The starting design was an 86-residue, three-helix minibinder modelled against a ParE-like toxin domain from a bacterial type II toxin-antitoxin system. Its first two helices lay against the target. All structures and binding effects described here are computed estimates and would have to be confirmed by experiment.

Target sequence: MSLRPIASPLFLRKKKKQFPHFQEELDRQVKEIIKSPLSGEPKKGILKGVRVHKFKYKNQLYLLSYEPNFKSGHIYLYTFGTHEGFYEELERYVR

Starting design: QNELAGLSDAEQEAAFAQFLVSRFHQAVESYERKKREEAKTEEERRELEEEFKQQARMLLRMLGQNGERSEEADEMRREAREIIAQ

Here is the predicted structure of the unmutated complex.
């Protein structure tokens, strides 16, 4: 059973601003998430259901937040970014 | 590469909004159940309500960024704003 990715408007807009090689890297990482949807670090509290996938690209740590939904058959992709400020960015969407 | 095949940006945005509406309904149900069954002190009830308001703010902001206009999304926006203003 393979989950279909559904990207948020934020994810789509941020991805389009990236260089093509990084866009390809994001695609590879989403494929990794689809193969192992529960591998990302689960979040608690207000972010319950969200998981964070970590990957390195050109010596920089990136985070990708997502939420698998096995009932709908989807993986919802929230956002991605460098490790610095990633959690602050997510929290600001709720503040 | 293949993970995004088959859906346009507009289709993804609409599907993501439907997910947010569903999430909001789940948050409402969870809050009502916990308020009824788990929160025993005034402090616990206040903490639960603050968590619920934070959830509502998050979902409302995500839905607004999506820009989706549907009867369900508009009702969610109105309900979430009422919860936050409480």
């Amino acid at each position: 059973m393979s989950l279909r990715p559904i990207a948020s408007p934020l994810f789509l807009r941020k991805k389009k601003k990236q260089f093509p090689h990084f866009q390809e890297e994001l695609d590879r990482q989403v494929k990794e998430i689809i193969k192992s949807p529960l591998s990302g670090e689960p979040k608690k509290g207000i972010l319950k259901g969200v998981r964070v996938h970590k990957f390195k690209y050109k010596n920089q740590l990136y985070l990708l937040s997502y939420e698998p939904n096995f009932k709908s058959g989807h993986i919802y992709l929230y956002t991605f970014g460098t490790h610095e400020g990633f959690y602050e960015e997510l929290e600001r969407y709720v503040r | 590469q293949n993970e995004l095949a088959g859906l346009s940006d507009a289709e993804q945005e609409a599907a993501f909004a439907q997910f947010l509406v569903s999430r909001f309904h789940q948050a409402v149900e969870s809050y009502e159940r916990k308020k009824r069954e788990e929160a025993k002190t005034e402090e616990e009830r206040r903490e639960l309500e603050e968590e619920f308001k934070q959830q509502a703010r998050m979902l409302l902001r995500m839905l607004g960024q999506n820009g989706e206009r549907s009867e369900e999304a508009d009702e969610m926006r109105r309900e979430a704003r009422e919860i936050i203003a409480q």

On helix 1 of the binder, F16 and F19 shared target Y76 and Y78, with F16 also covering target I6, A7 and S8. Around them, D9 and R23 formed salt bridges with target K16 and E67, respectively, and Q12 hydrogen-bonded to the backbone of target A7. Helix 2 ran past target I46, Y78, Y93, V94 and P9. Each variant was built on and compared with the reference, meaning the best design up to that point. Residues belong to the binder unless labelled as the target's.

The first variant combined L7A and F16Y. L7, in the N-terminal loop, only grazed target R4 and I6, whereas F16 lay against target I6, A7, S8, Y76 and Y78. The variant was expected to be a far weaker binder, and it could not be placed reliably on the target. The added hydroxyl may have been hard to fit into the enclosed site around F16, although the shortening of L7 could also have contributed.

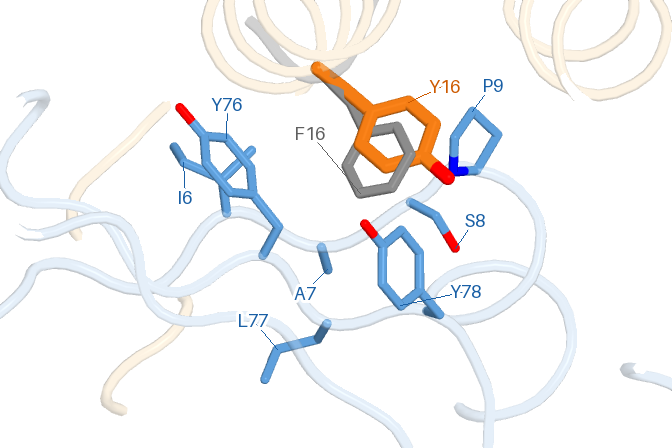
F16Y beside target I6, A7, S8, Y76 and Y78, with the old side chain gray, the new one orange and the target's residues blue. These views use one predicted model apiece and draw its polar contacts as dashes; a bond that most other predictions lack is treated as absent in the text.

I84L altered a helix 3 residue that had no persistent contact with the target. It was predicted to be harmless but was not adopted. L84 also stayed clear of the interface. Q65 and N66 lost their contacts with target Y93 and P9, apparently at little cost.

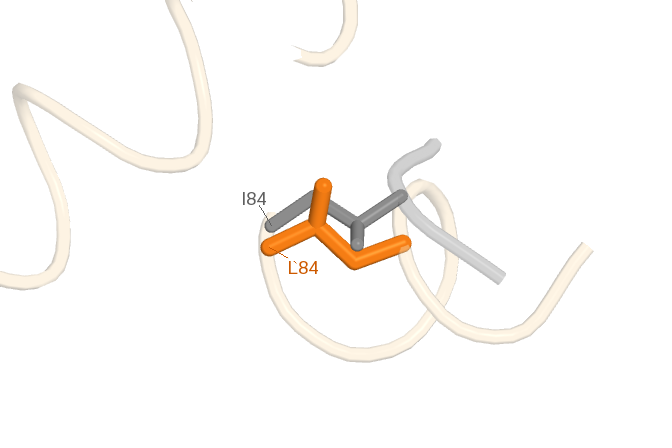
I84L, with no target residue near enough to be drawn.

E3L was paired with D9E. E3, in the N-terminal loop, sat near the like charge of target D27, while D9, on helix 1, touched target L12 and formed the salt bridge with target K16. This variant was inferior by the score. L3 replaced the apparent repulsion with packing against target V30 and K31, and E9 kept both partners of the aspartate. These seemingly favorable contacts did not explain the result.

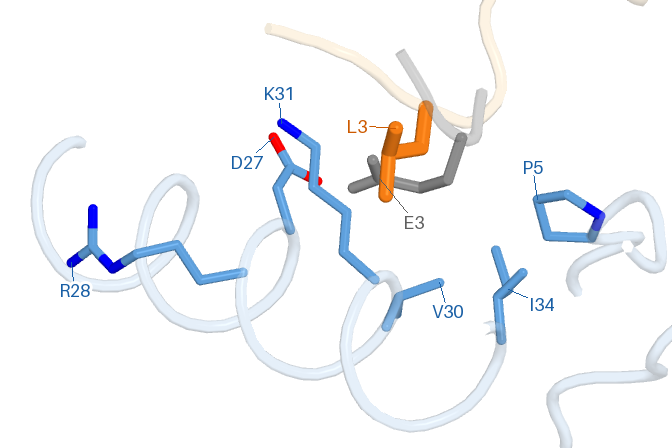
E3L near target D27, V30 and K31.

N66Y placed an aromatic ring on helix 2, where the asparagine had rested against target P9. The substitution was predicted to be harmful. Y66 touched the same proline and nothing more, so its extra bulk may have been awkward to accommodate while bringing no new partner.

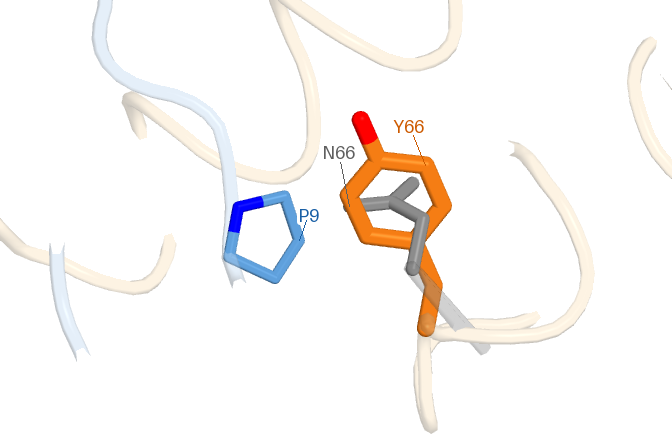
N66Y next to target P9.

E13Y changed a helix 1 residue that also adjoined target P9. By the score, the variant was level with the reference, which remained the starting design. Y13 reached target L12 as well as P9, but the wider contact brought no evident benefit.

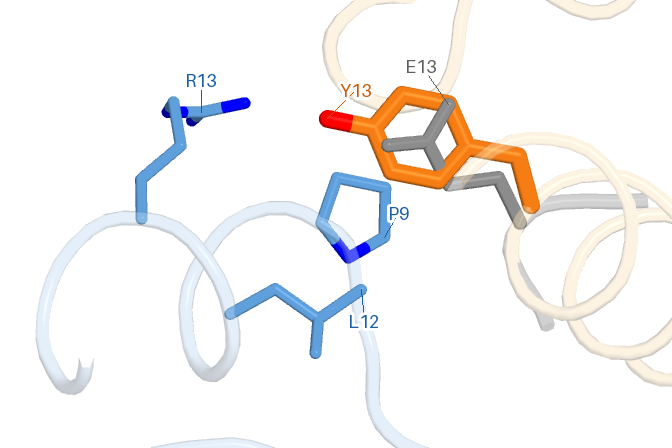
E13Y with target P9, L12 and R13.

A5S added a hydroxyl in the N-terminal loop, where the alanine had made no lasting contact with the target. The variant was expected to be a stronger binder and became the reference. S5 lay against target P5, and its backbone formed a hydrogen bond with target R4. Because that bond came from the main chain, serine may have helped by favoring a loop conformation that fitted the target's N-terminal strand.

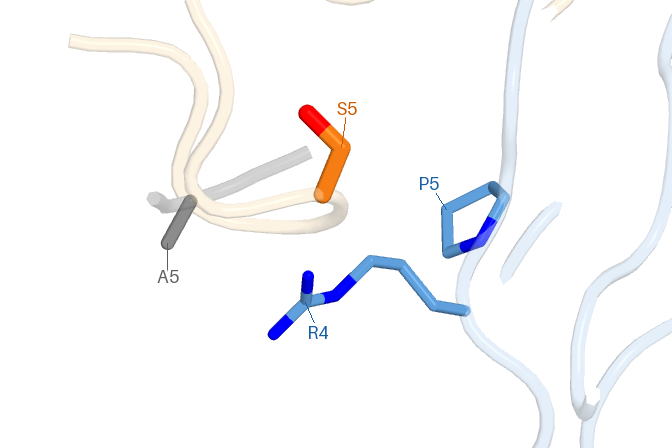
A5S beside target R4 and P5, with the old binder superimposed on the new pose.

L4F and F19D were introduced together. In the new reference, loop residue L4 leaned on target D27, V30 and K31, and F19 lay against target E67, Y76 and Y78. The pair was predicted to be very harmful. The binder adopted a different pose, in which neither F4 nor D19 kept a stable contact. Aspartate at position 19 would remove the aromatic surface and bring a negative charge toward target E67, a plausible cause that could not be separated from the effect of L4F.

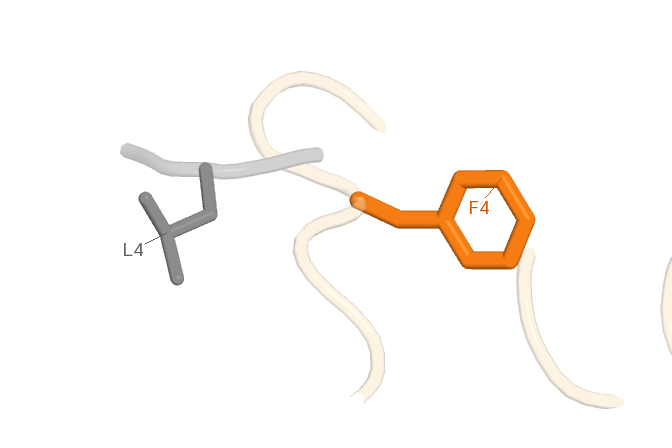
L4F, with the old binder superimposed on the new pose and no target residue close enough to be drawn.

E13M and A15V enlarged the nonpolar surface of helix 1, at residues that touched target P9 and I6, respectively. Together they were predicted to be harmless, and the reference was retained. M13 and V15 kept the same partners, while R61 gained a contact with target R95 and Q12 lost one with target L12. As with E13Y, greater hydrophobicity at this edge of the site seemed to offer little.

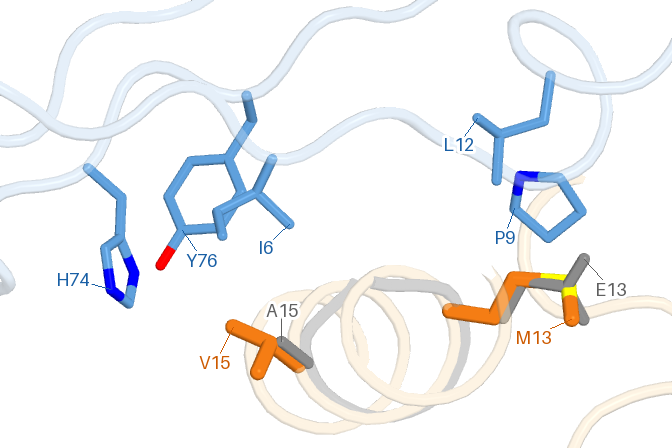
E13M and A15V near target I6, P9 and L12.

Another variant carried Q12V on helix 1 and Q54Y on helix 2. Q12 had hydrogen-bonded to the backbone of target A7 and touched target L12, and Q54 had rested on target I46. The variant was far inferior by the score, and modelling gave no dependable binding pose. Valine cannot reproduce the glutamine's side-chain hydrogen bond and suits a helix less well, though crowding by the tyrosine was also possible.

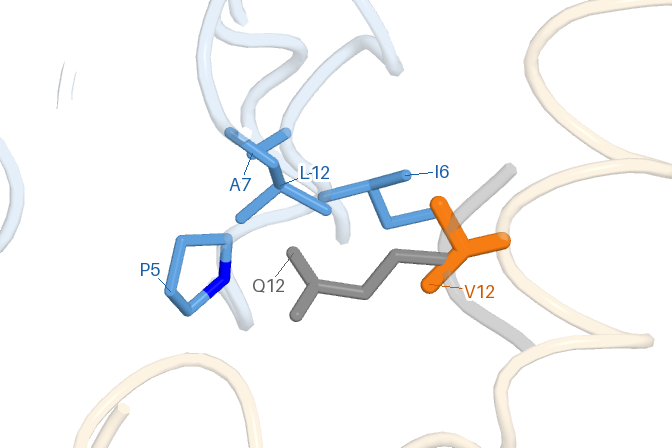
Q12V with target P5, I6, A7 and L12.

F19M and R23E changed positions one turn apart on helix 1. F19 had contacted target E67, Y76 and Y78, while R23 formed a salt bridge with target E67 and, in this reference, a hydrogen bond with target Y78. A far weaker binder was expected. The pose changed, leaving M19 against target I6 and E23 hydrogen-bonded to target H74 and Y76. Reversing the charge opposite target E67 while removing the neighboring ring probably undermined the original arrangement.

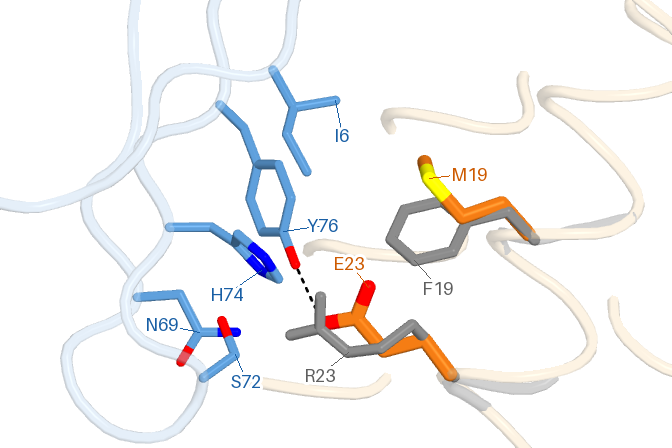
F19M and R23E near target I6, H74 and Y76, with the old binder superimposed on the new pose.

L7F and F19L exchanged leucine and phenylalanine at a loop position touching target R4 and a helix position touching target E67, Y76 and Y78. The exchange was predicted to be strongly harmful. F7 met target I6 instead, as did Q12, and L19 kept the two tyrosines but no longer reached target E67. F16 lost target I6, R23 lost its hydrogen bond to target Y78, and Q54 lost target I46. Leucine may have filled the site less well than a flat ring, or F7 may have disturbed the packing around target I6.

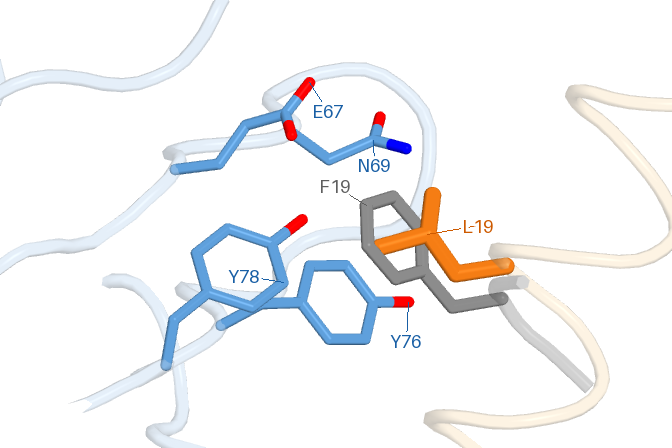
F19L with target E67, N69, Y76 and Y78.

F16K was then combined with F19L, replacing both rings that lay against target Y76 and Y78, one of which also covered target I6, A7 and S8. By the score this variant was greatly inferior, and its position on the target was uncertain. Burying a lysine in a largely nonpolar site would be costly, and any penalty from F19L would have added to that cost.

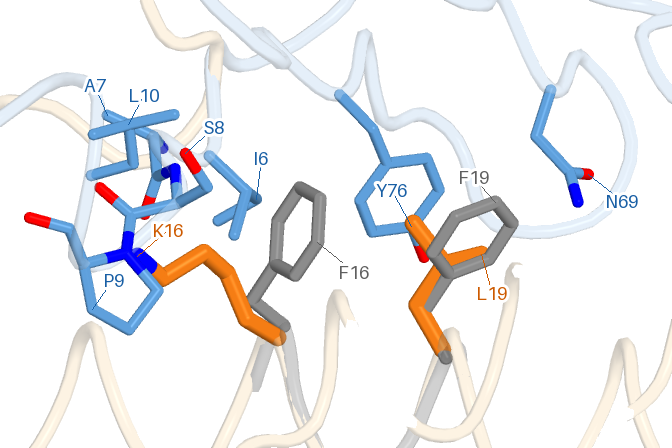
F16K and F19L near target I6, A7, S8 and Y76, with the variant superimposed on the earlier design's pose.

E51Q and M62H both fell on helix 2. E51 had no regular partner on the target, whereas M62 lay against target Y78 and Y93. The variant was expected to be a much weaker binder. Q51 remained unengaged, and H62 kept target Y93 and hydrogen-bonded to the backbone of target R92, but lost target Y78. M58 and R61 lost target Y93 and Q55 lost target I46, although F16 gained target Y93 and M58 gained target R95. The rigid, polar histidine probably bridged the two tyrosines less well than methionine, but it was not tested alone.

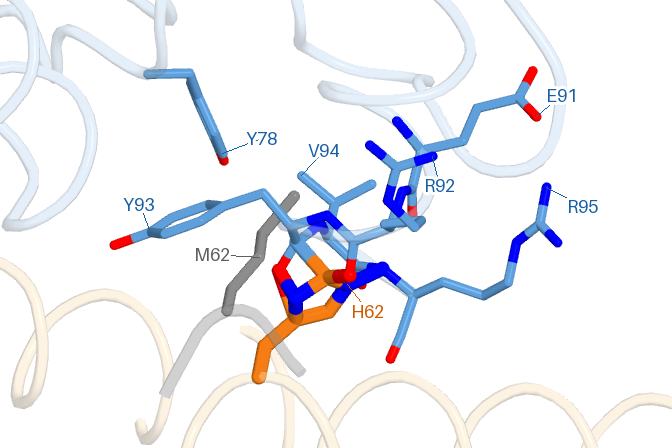
M62H with target Y78, R92 and Y93.

Q65E and N66T altered adjacent helix 2 residues, neither of which held a consistent target contact in the current reference. The resulting design was superior by the score and became the reference, retaining A5S. E65 formed a salt bridge with target R13, hydrogen-bonded to target Y93 and rested against both that tyrosine and target P9. T66 also touched target P9. Elsewhere, R57 engaged target R95 and the backbone of target V94, and E51 met target I46, while the contacts of R23 with target Y78 and of M58 with target I46 disappeared. The new charge pair offered a likely explanation, although the compact threonine may have shared in the gain.

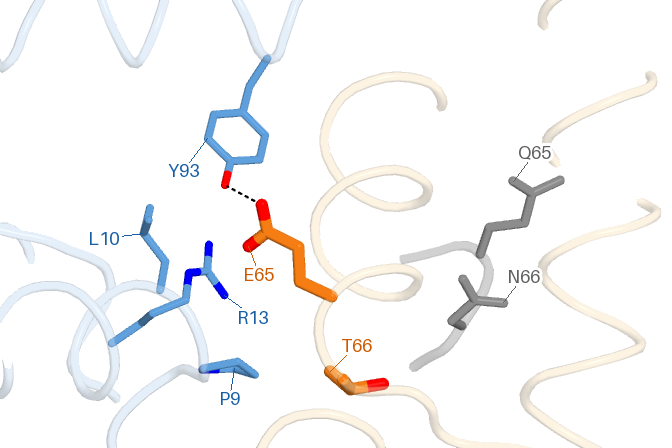
Q65E and N66T with target P9, R13 and Y93, the old binder superimposed on the new pose.

A14R introduced a long, charged side chain at a helix 1 position that did not engage the target. It was predicted to be harmless and was not carried forward. R14 found no lasting partner either, and presumably remained in solvent.

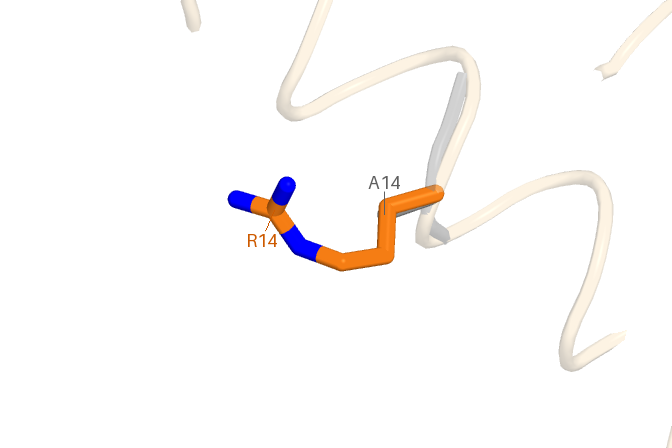
A14R, with no target residue within drawing range.

E47A removed a charge from a helix 2 position outside the interface. The variant was expected to bind about as well as the reference, which was kept. A47 likewise stayed off the target, suggesting that this charge mattered little to the complex.

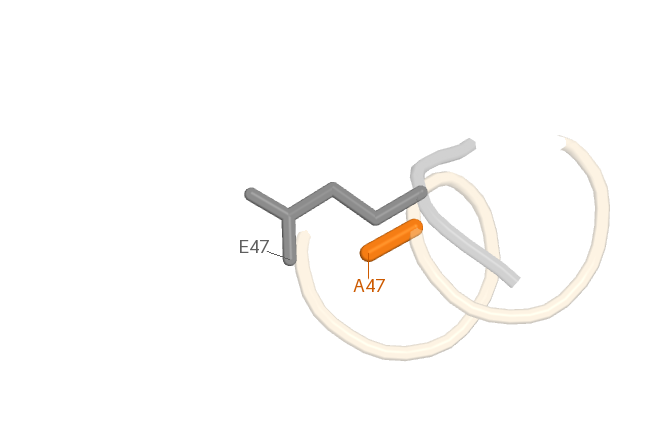
E47A, with no target residue close enough to appear.

K40L, in a loop, and E72A, on helix 3, replaced two charged residues that lacked stable target contacts. The score did not distinguish this variant from the reference, and it was not adopted. Neither new side chain joined the interface, which probably accounted for the neutral result.

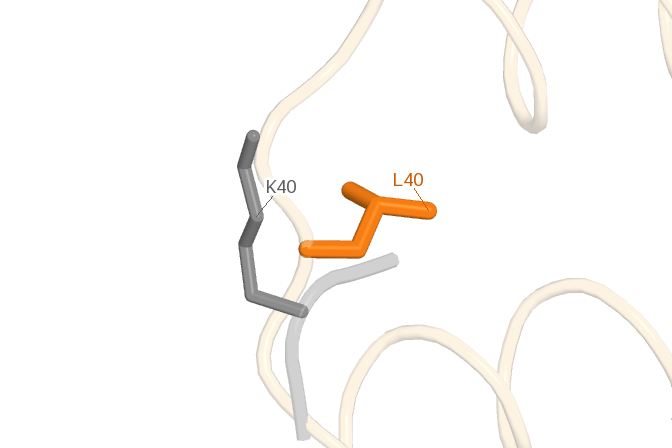
K40L, with no target residue near enough to be shown.

E32D shortened a helix 1 residue away from the interface, and Q54A trimmed the helix 2 glutamine that rested on target I46. The pair was predicted to be harmless, leaving the reference unchanged. D32 stayed clear of the target, and A54 only brushed target I46 and V94. The glutamine's packing therefore seemed dispensable, perhaps because E51 and Q55 also met target I46 in the reference.

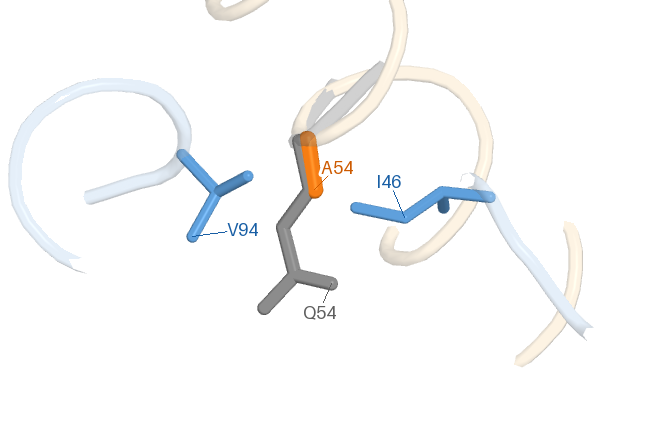
Q54A beside target I46 and V94.

The best design overall carried A5S, Q65E and N66T. It was expected to be a far stronger binder than the starting design, and its interface was modelled with confidence.

Final design: QNELSGLSDAEQEAAFAQFLVSRFHQAVESYERKKREEAKTEEERRELEEEFKQQARMLLRMLGETGERSEEADEMRREAREIIAQ

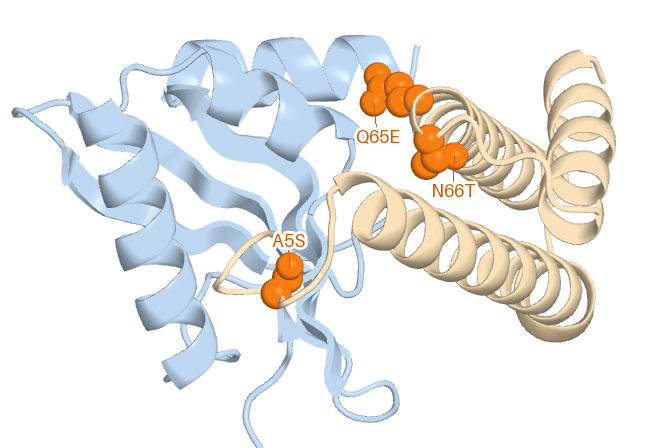
The whole final complex, with the target pale blue, the binder pale orange and the side chains that differ from the start shown as orange spheres.

Taken together, the predictions favored a nonpolar center, with F16 and F19 against target Y76 and Y78 and a flexible M62 spanning target Y78 and Y93. Around it they favored well-matched polar groups: Q12 at the backbone of target A7, a positive R23 opposite target E67, and a negative E65 reaching target R13 and Y93, with a compact T66 beside target P9. Serine was preferred to alanine at position 5, alongside target R4 and P5. Apart from A5S, these preferences rested on paired substitutions and so were not individually established. Extra nonpolar bulk at positions 13 and 15, trimming of Q54 and changes away from the interface made little difference. The predictions argued against tyrosine at position 66 and, with the same caution about pairs, against replacing either central phenylalanine, removing the amide of Q12, reversing the charge of R23 or placing histidine at position 62.